The starting design is a helical minibinder of 65 residues that lays its first helix across a helical face of an RNase H type-1 domain-containing protein.

Target sequence: MVTMLLDETSPHRPTAGICTDGAHSIKRGVSQYRGIDLKTGNELFNKELGNQTVNISEFLGVVAAIKYIIETGYSPKVIYTDSITAITWVNNKKTASQKRHSDLKRAEVFLKAMSSEVDTIEVRHWNTTEWGEIPADFGNK

Starting binder sequence: QSDEEDRELVREFFRLRQRLIELAIRYLDMPSDADKEEIEEYERKIAEVQAAYKEMRAAMAAAAQ

The middle of the interface is nonpolar. Binder residues Leu20, Ile21 and Ala24 cover the target's Phe110, Ala113 and Met114, while binder Leu28 nestles among target Val63, Lys67, Arg106, Ala107 and Phe110. Around them, the binder rests Ile25 on target Glu71, Tyr27 on target Arg106 and Val109, and Pro31 on the same arginine. Salt bridges flank the patch, joining binder Arg17 to target Glu117 and binder Asp29 to target Lys67.

All structures and effects on binding described here are a prediction model's presumably reasonable guesses, not measurements. Each mutant is made from, and compared with, the best design so far, called the reference.

Benchmarked against the starting design, the Asp29Glu mutant ranks lower for predicted binding. Asp29, at the end of the first helix, pairs with target Lys67 while lying near the like charge of target Glu71. Glutamate adds only a methylene group, yet the binder can no longer be placed reliably, so the cause of the loss remains uncertain.

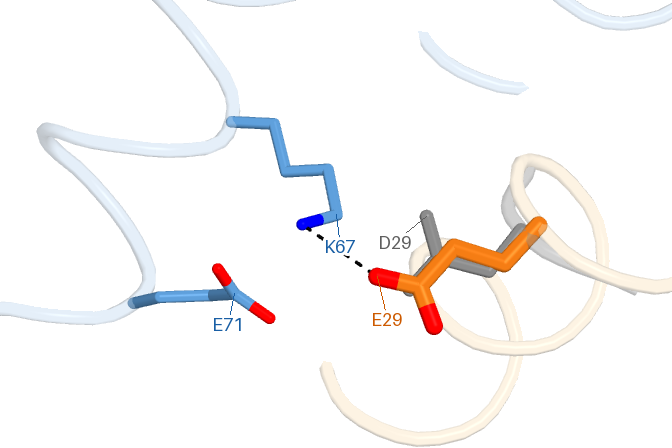
Asp29Glu, with the old side chain in gray, the new one in orange, and target Lys67 and Glu71 in blue. Throughout, dashed lines are the polar contacts of just the one model drawn; the text counts only contacts that most of the models share.

The predicted affinity conferred by Ser32Asp far exceeds that of the reference. The serine, in the loop after the first helix, has no lasting partner, whereas aspartate forms a salt bridge with target Arg106 despite the nearby target Asp103. The binder shifts: its Met30 backbone hydrogen-bonds to that arginine in place of the Leu28 backbone, its Ile21 and Ile25 reach target Ile70 and Lys67 respectively, and its Leu20 leaves target Ala113. The new charge pair and the reseating probably both contribute. This mutant becomes the reference.

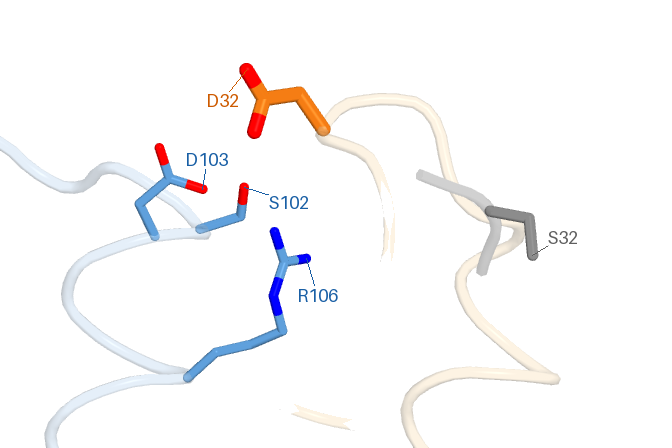
Ser32Asp beside target Ser102, Asp103 and Arg106, with the old binder laid onto the new pose.

As for Gln50Gly, the binder ends up binding better in the model. Gln50, in the second helix, lies against target Ala113, while glycine makes no persistent contact. Binder Asp29 settles against target Lys67, and binder Arg57 loses a hydrogen bond to target Ser116. These changes do not readily explain the gain. The edit joins Ser32Asp in the reference.

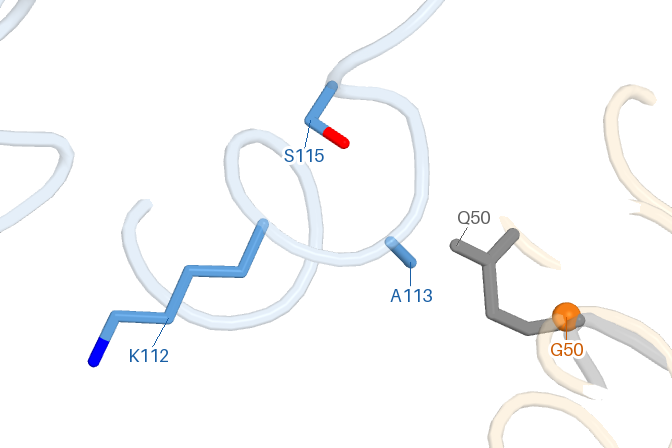
Gln50Gly with target Lys112, Ala113 and Ser115.

Set against this new reference, the Ile25Val mutant ranks lower for computed binding. Both side chains reach from the first helix to target Lys67 and Glu71, and binder Arg57 even recovers its hydrogen bond to target Ser116. Valine, a carbon smaller, may simply fill the space less well. Isoleucine stays.

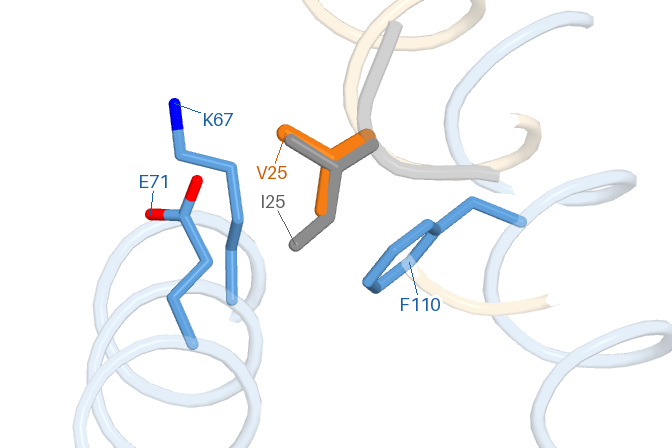
Ile25Val with target Lys67, Glu71 and Phe110.

The modelled affinity with Ala47Leu roughly equals that of the reference. Alanine has no regular partner, but leucine extends from the second helix to target Val109 and Ala113, and binder Glu43 and Ile46 also gain packing in that area. Meanwhile, binder Ile21, Asp29 and Arg57 lose packing against target Met114, Lys67 and Ser116, respectively. Gains and losses appear to cancel, and the edit is not kept.

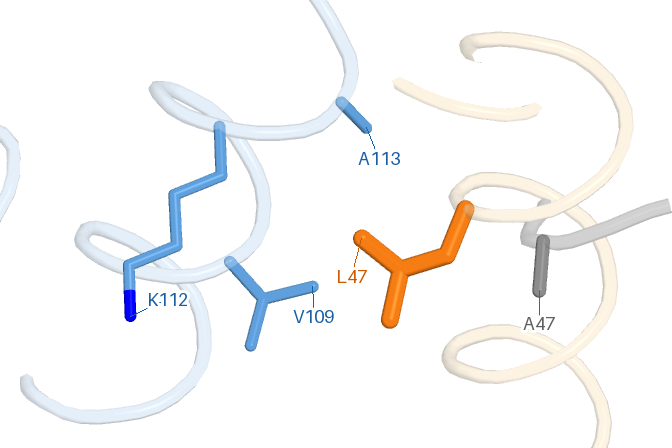
Ala47Leu with target Val109, Lys112 and Ala113.

With Ala24Gly, the binder is expected to bind worse. The alanine methyl group sits against target Phe110 and Met114, whereas glycine only grazes the phenylalanine. Binder Leu28 also trades target Val63 and Ala107 for Arg106. A gap in the nonpolar center is a likely cost, and glycine may loosen the first helix as well.

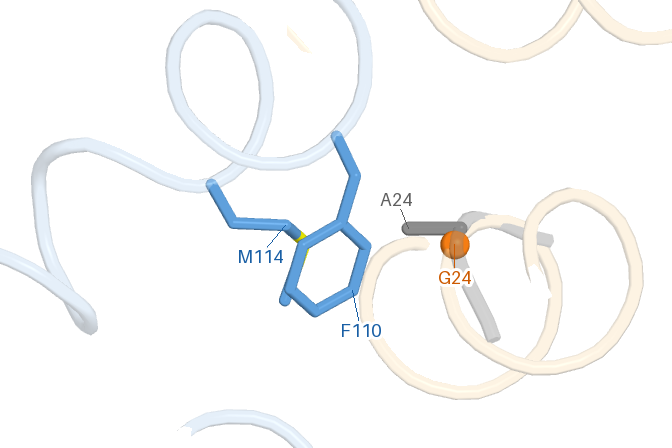
Ala24Gly with target Phe110 and Met114.

Compared with the reference, the Ile46Ala mutant ranks far lower for predicted binding. Ile46 only brushes target Ala113; alanine loses that touch, and binder Asp29 loses packing against target Lys67. This seems too little for so large an effect. The isoleucine, in the second helix, may instead support the binder's own fold.

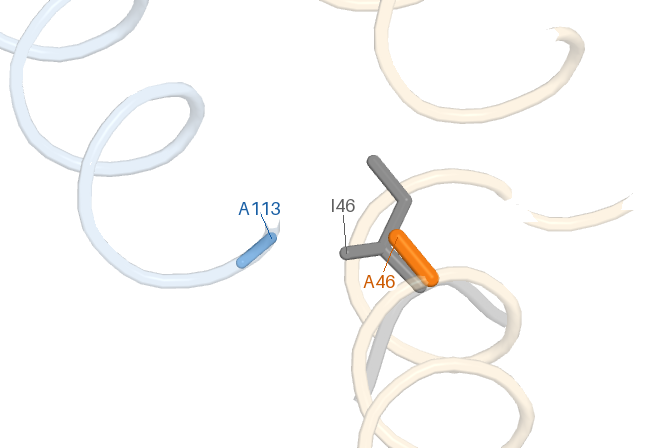
Ile46Ala with target Ala113.

The computed affinity conferred by Glu43Asp trails that of the reference by a wide margin. Glutamate reaches from the second helix to form a salt bridge with target Lys105, while aspartate merely skims target Val109. Since the charge is unchanged, the shorter side chain presumably cannot span the distance to the lysine.

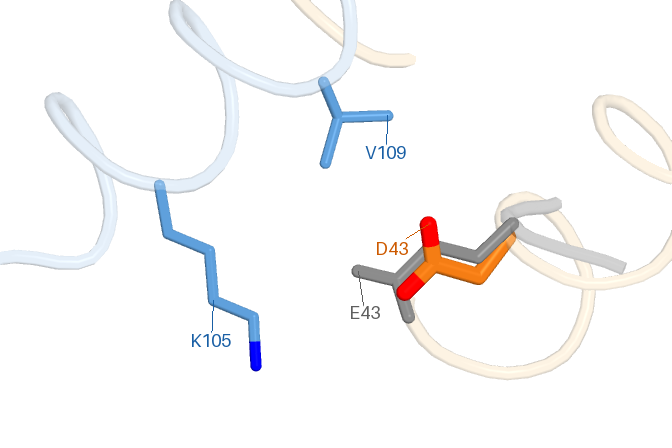
Glu43Asp with target Lys105 and Val109.

As for Arg17His, the binder is predicted to bind about as well as before. The salt bridge from this first-helix position to target Glu117 becomes a hydrogen bond. Binder Tyr53 loses its own hydrogen bond to that glutamate, and binder Leu20 parts from target Met114. This edge seems to tolerate a different polar partner, but with no advantage the reference keeps arginine.

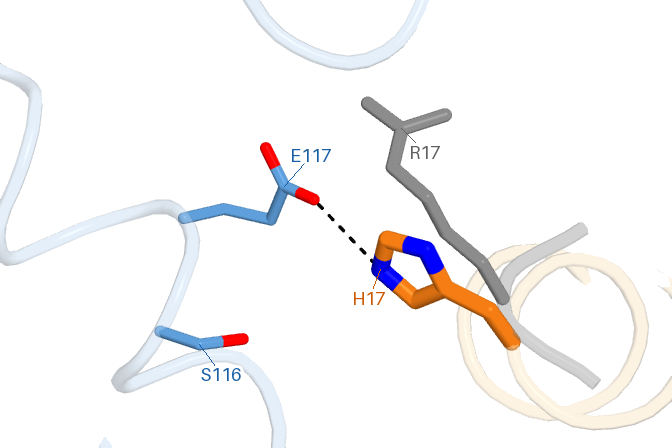
Arg17His with target Ser116 and Glu117.

Benchmarked against the reference that now carries Ser32Asp and Gln50Gly, a repeat of Asp29Glu ranks lower for modelled binding. Glutamate preserves the packing and salt bridge with target Lys67 but approaches the negative charge of target Glu71. Binder Asp32 also loses its salt bridge to target Arg106, which now meets binder Leu28 and the Pro31 backbone. Either the repulsion or the lost bridge could account for the decline.

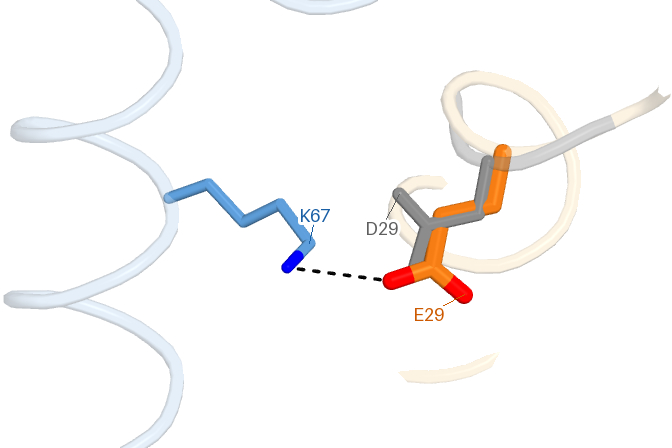
Asp29Glu with target Lys67.

The affinity predicted for Tyr27Glu falls far short of the reference's. Glutamate still lies against target Arg106 and Val109, as the first-helix tyrosine does, but binder Glu43 loses its salt bridge to target Lys105. Although an acid beside arginine looks attractive, a broad aromatic ring probably covers the valine and the arginine's aliphatic stem much better.

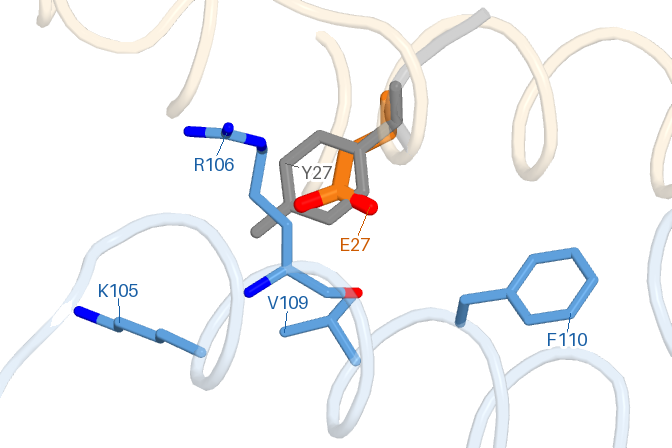
Tyr27Glu with target Lys105, Arg106, Val109 and Phe110.

With Tyr27Asp, the binder ends up binding far worse in the prediction. No dependable arrangement of the complex emerges, so new contacts cannot be assigned. Both acids remove the ring that covers target Arg106 and Val109, which suggests that negative charge is no substitute for its packing.

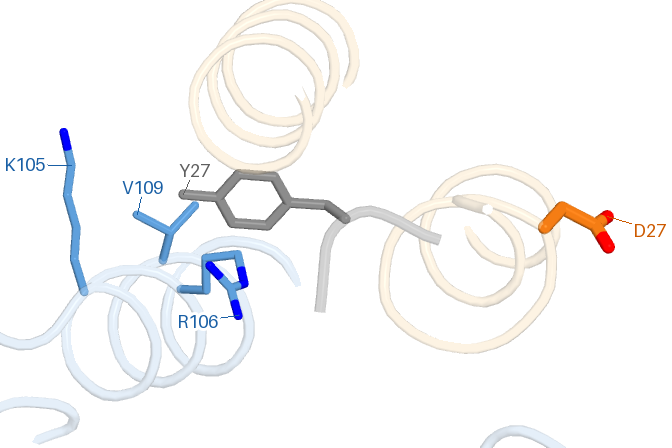
Tyr27Asp laid onto the earlier design's pose, with target Lys105, Arg106 and Val109.

Relative to the reference, the Asp29Leu mutant ranks lower for expected binding. Leucine still leans on target Lys67 but cannot pair with its charge. The salt bridge from binder Asp32 to target Arg106 also disappears, as does the contact of binder Ile21 with target Met114. Packing alone seems insufficient at this position.

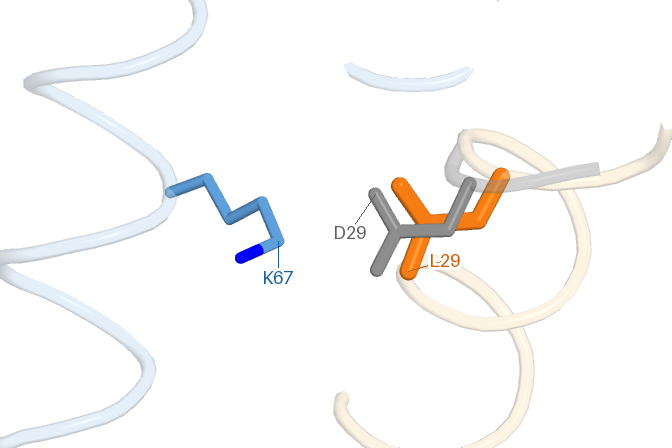
Asp29Leu with target Lys67.

The modelled affinity conferred by Arg57Leu trails that of the reference. Arginine stretches from the second helix to lie against target Ser116, which leucine scarcely reaches. A long side chain with a polar tip plausibly suits this serine better than a shorter, branched hydrocarbon.

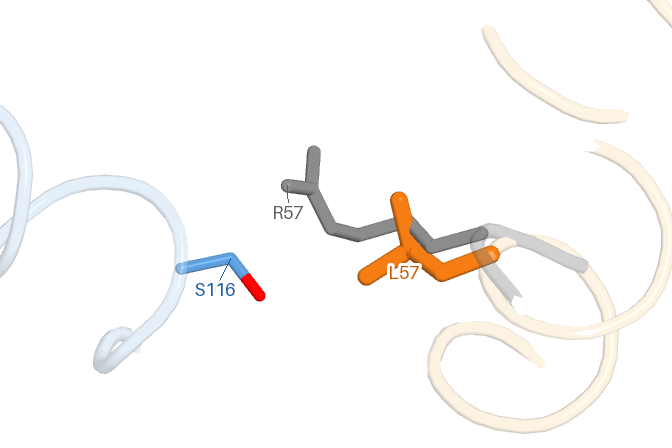
Arg57Leu with target Ser116.

As for Asp29Arg, the binder is computed to bind far worse. Arginine gains a salt bridge with target Glu71 but puts a positive charge beside target Lys67, the aspartate's former partner. Binder Leu28 withdraws from target Val63 and Ala107, and binder Asp32 loses its bridge to target Arg106. Glutamate and leucine here break that same bridge, so binder Asp29 may help position the adjoining loop.

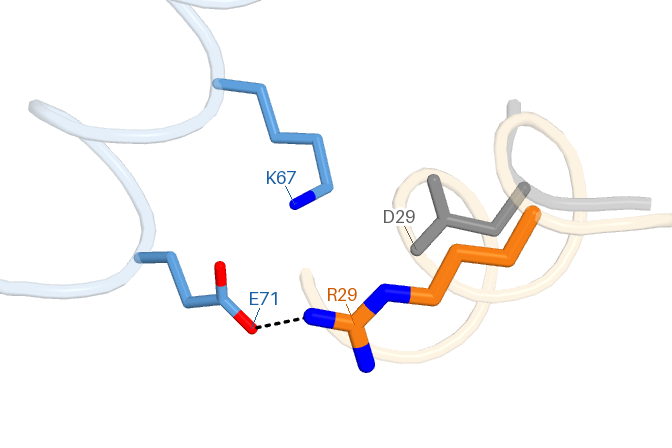
Asp29Arg with target Lys67 and Glu71.

Weighed against the reference, the Leu28Ala mutant ranks far lower for predicted binding. Leucine projects from the first helix into the pocket lined by target Val63, Lys67, Ala107 and Phe110. With alanine, the model finds no convincing placement for the binder, consistent with the loss of a hydrophobic anchor.

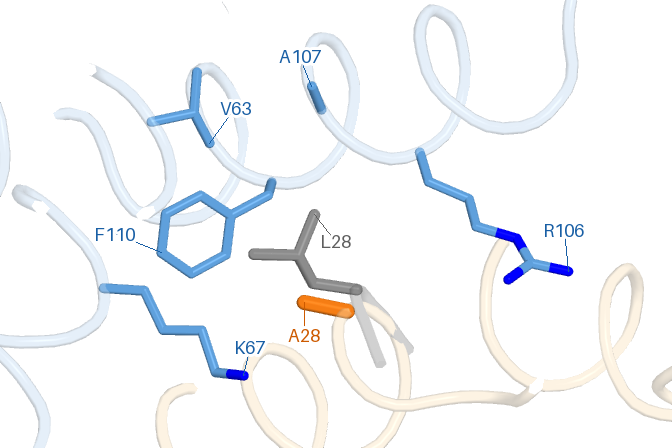
Leu28Ala with target Val63, Lys67, Arg106, Ala107 and Phe110.

The best design overall carries Ser32Asp and Gln50Gly, and it is predicted to bind far better than the starting design, through a confidently modelled interface.

Final binder sequence: QSDEEDRELVREFFRLRQRLIELAIRYLDMPDDADKEEIEEYERKIAEVGAAYKEMRAAMAAAAQ

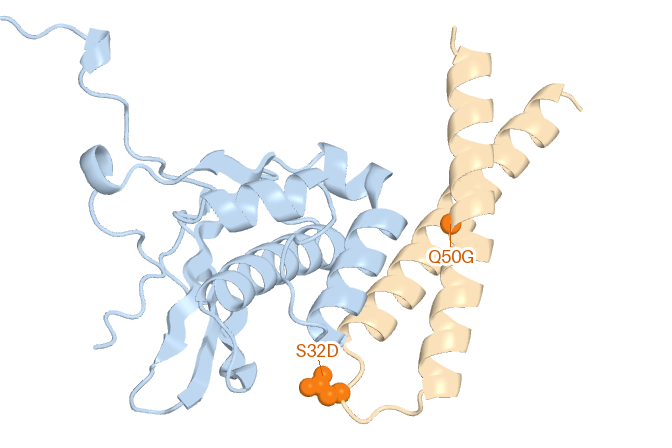
The final complex, with the target in pale blue, the binder in pale orange, and the Ser32Asp and Gln50Gly sites as orange spheres.

For this target, the predictions favor a helix that presents a closely fitted nonpolar face to the surface around target Phe110 and Met114. On the binder, that means leucine in the pocket at position 28, alanine at 24, isoleucine at 25 and tyrosine's aromatic ring at 27, with Leu20 and Ile21 extending the patch. In the second helix, they favor the bulk of isoleucine at 46 and glycine over glutamine at 50, though direct contacts explain neither preference well.

Around that center, they favor acids of suitable length facing the target's basic residues: binder Asp29 for target Lys67, binder Asp32 for target Arg106, and the longer binder Glu43 for target Lys105. At the other edge, arginine or histidine at binder position 17 serves target Glu117, and arginine at 57 suits target Ser116 better than leucine does. The predictions argue against trimming the nonpolar side chains, exchanging the binder's Tyr27 for an acid, altering the length of its Asp29 or Glu43, and removing or reversing the negative charge opposite target Lys67.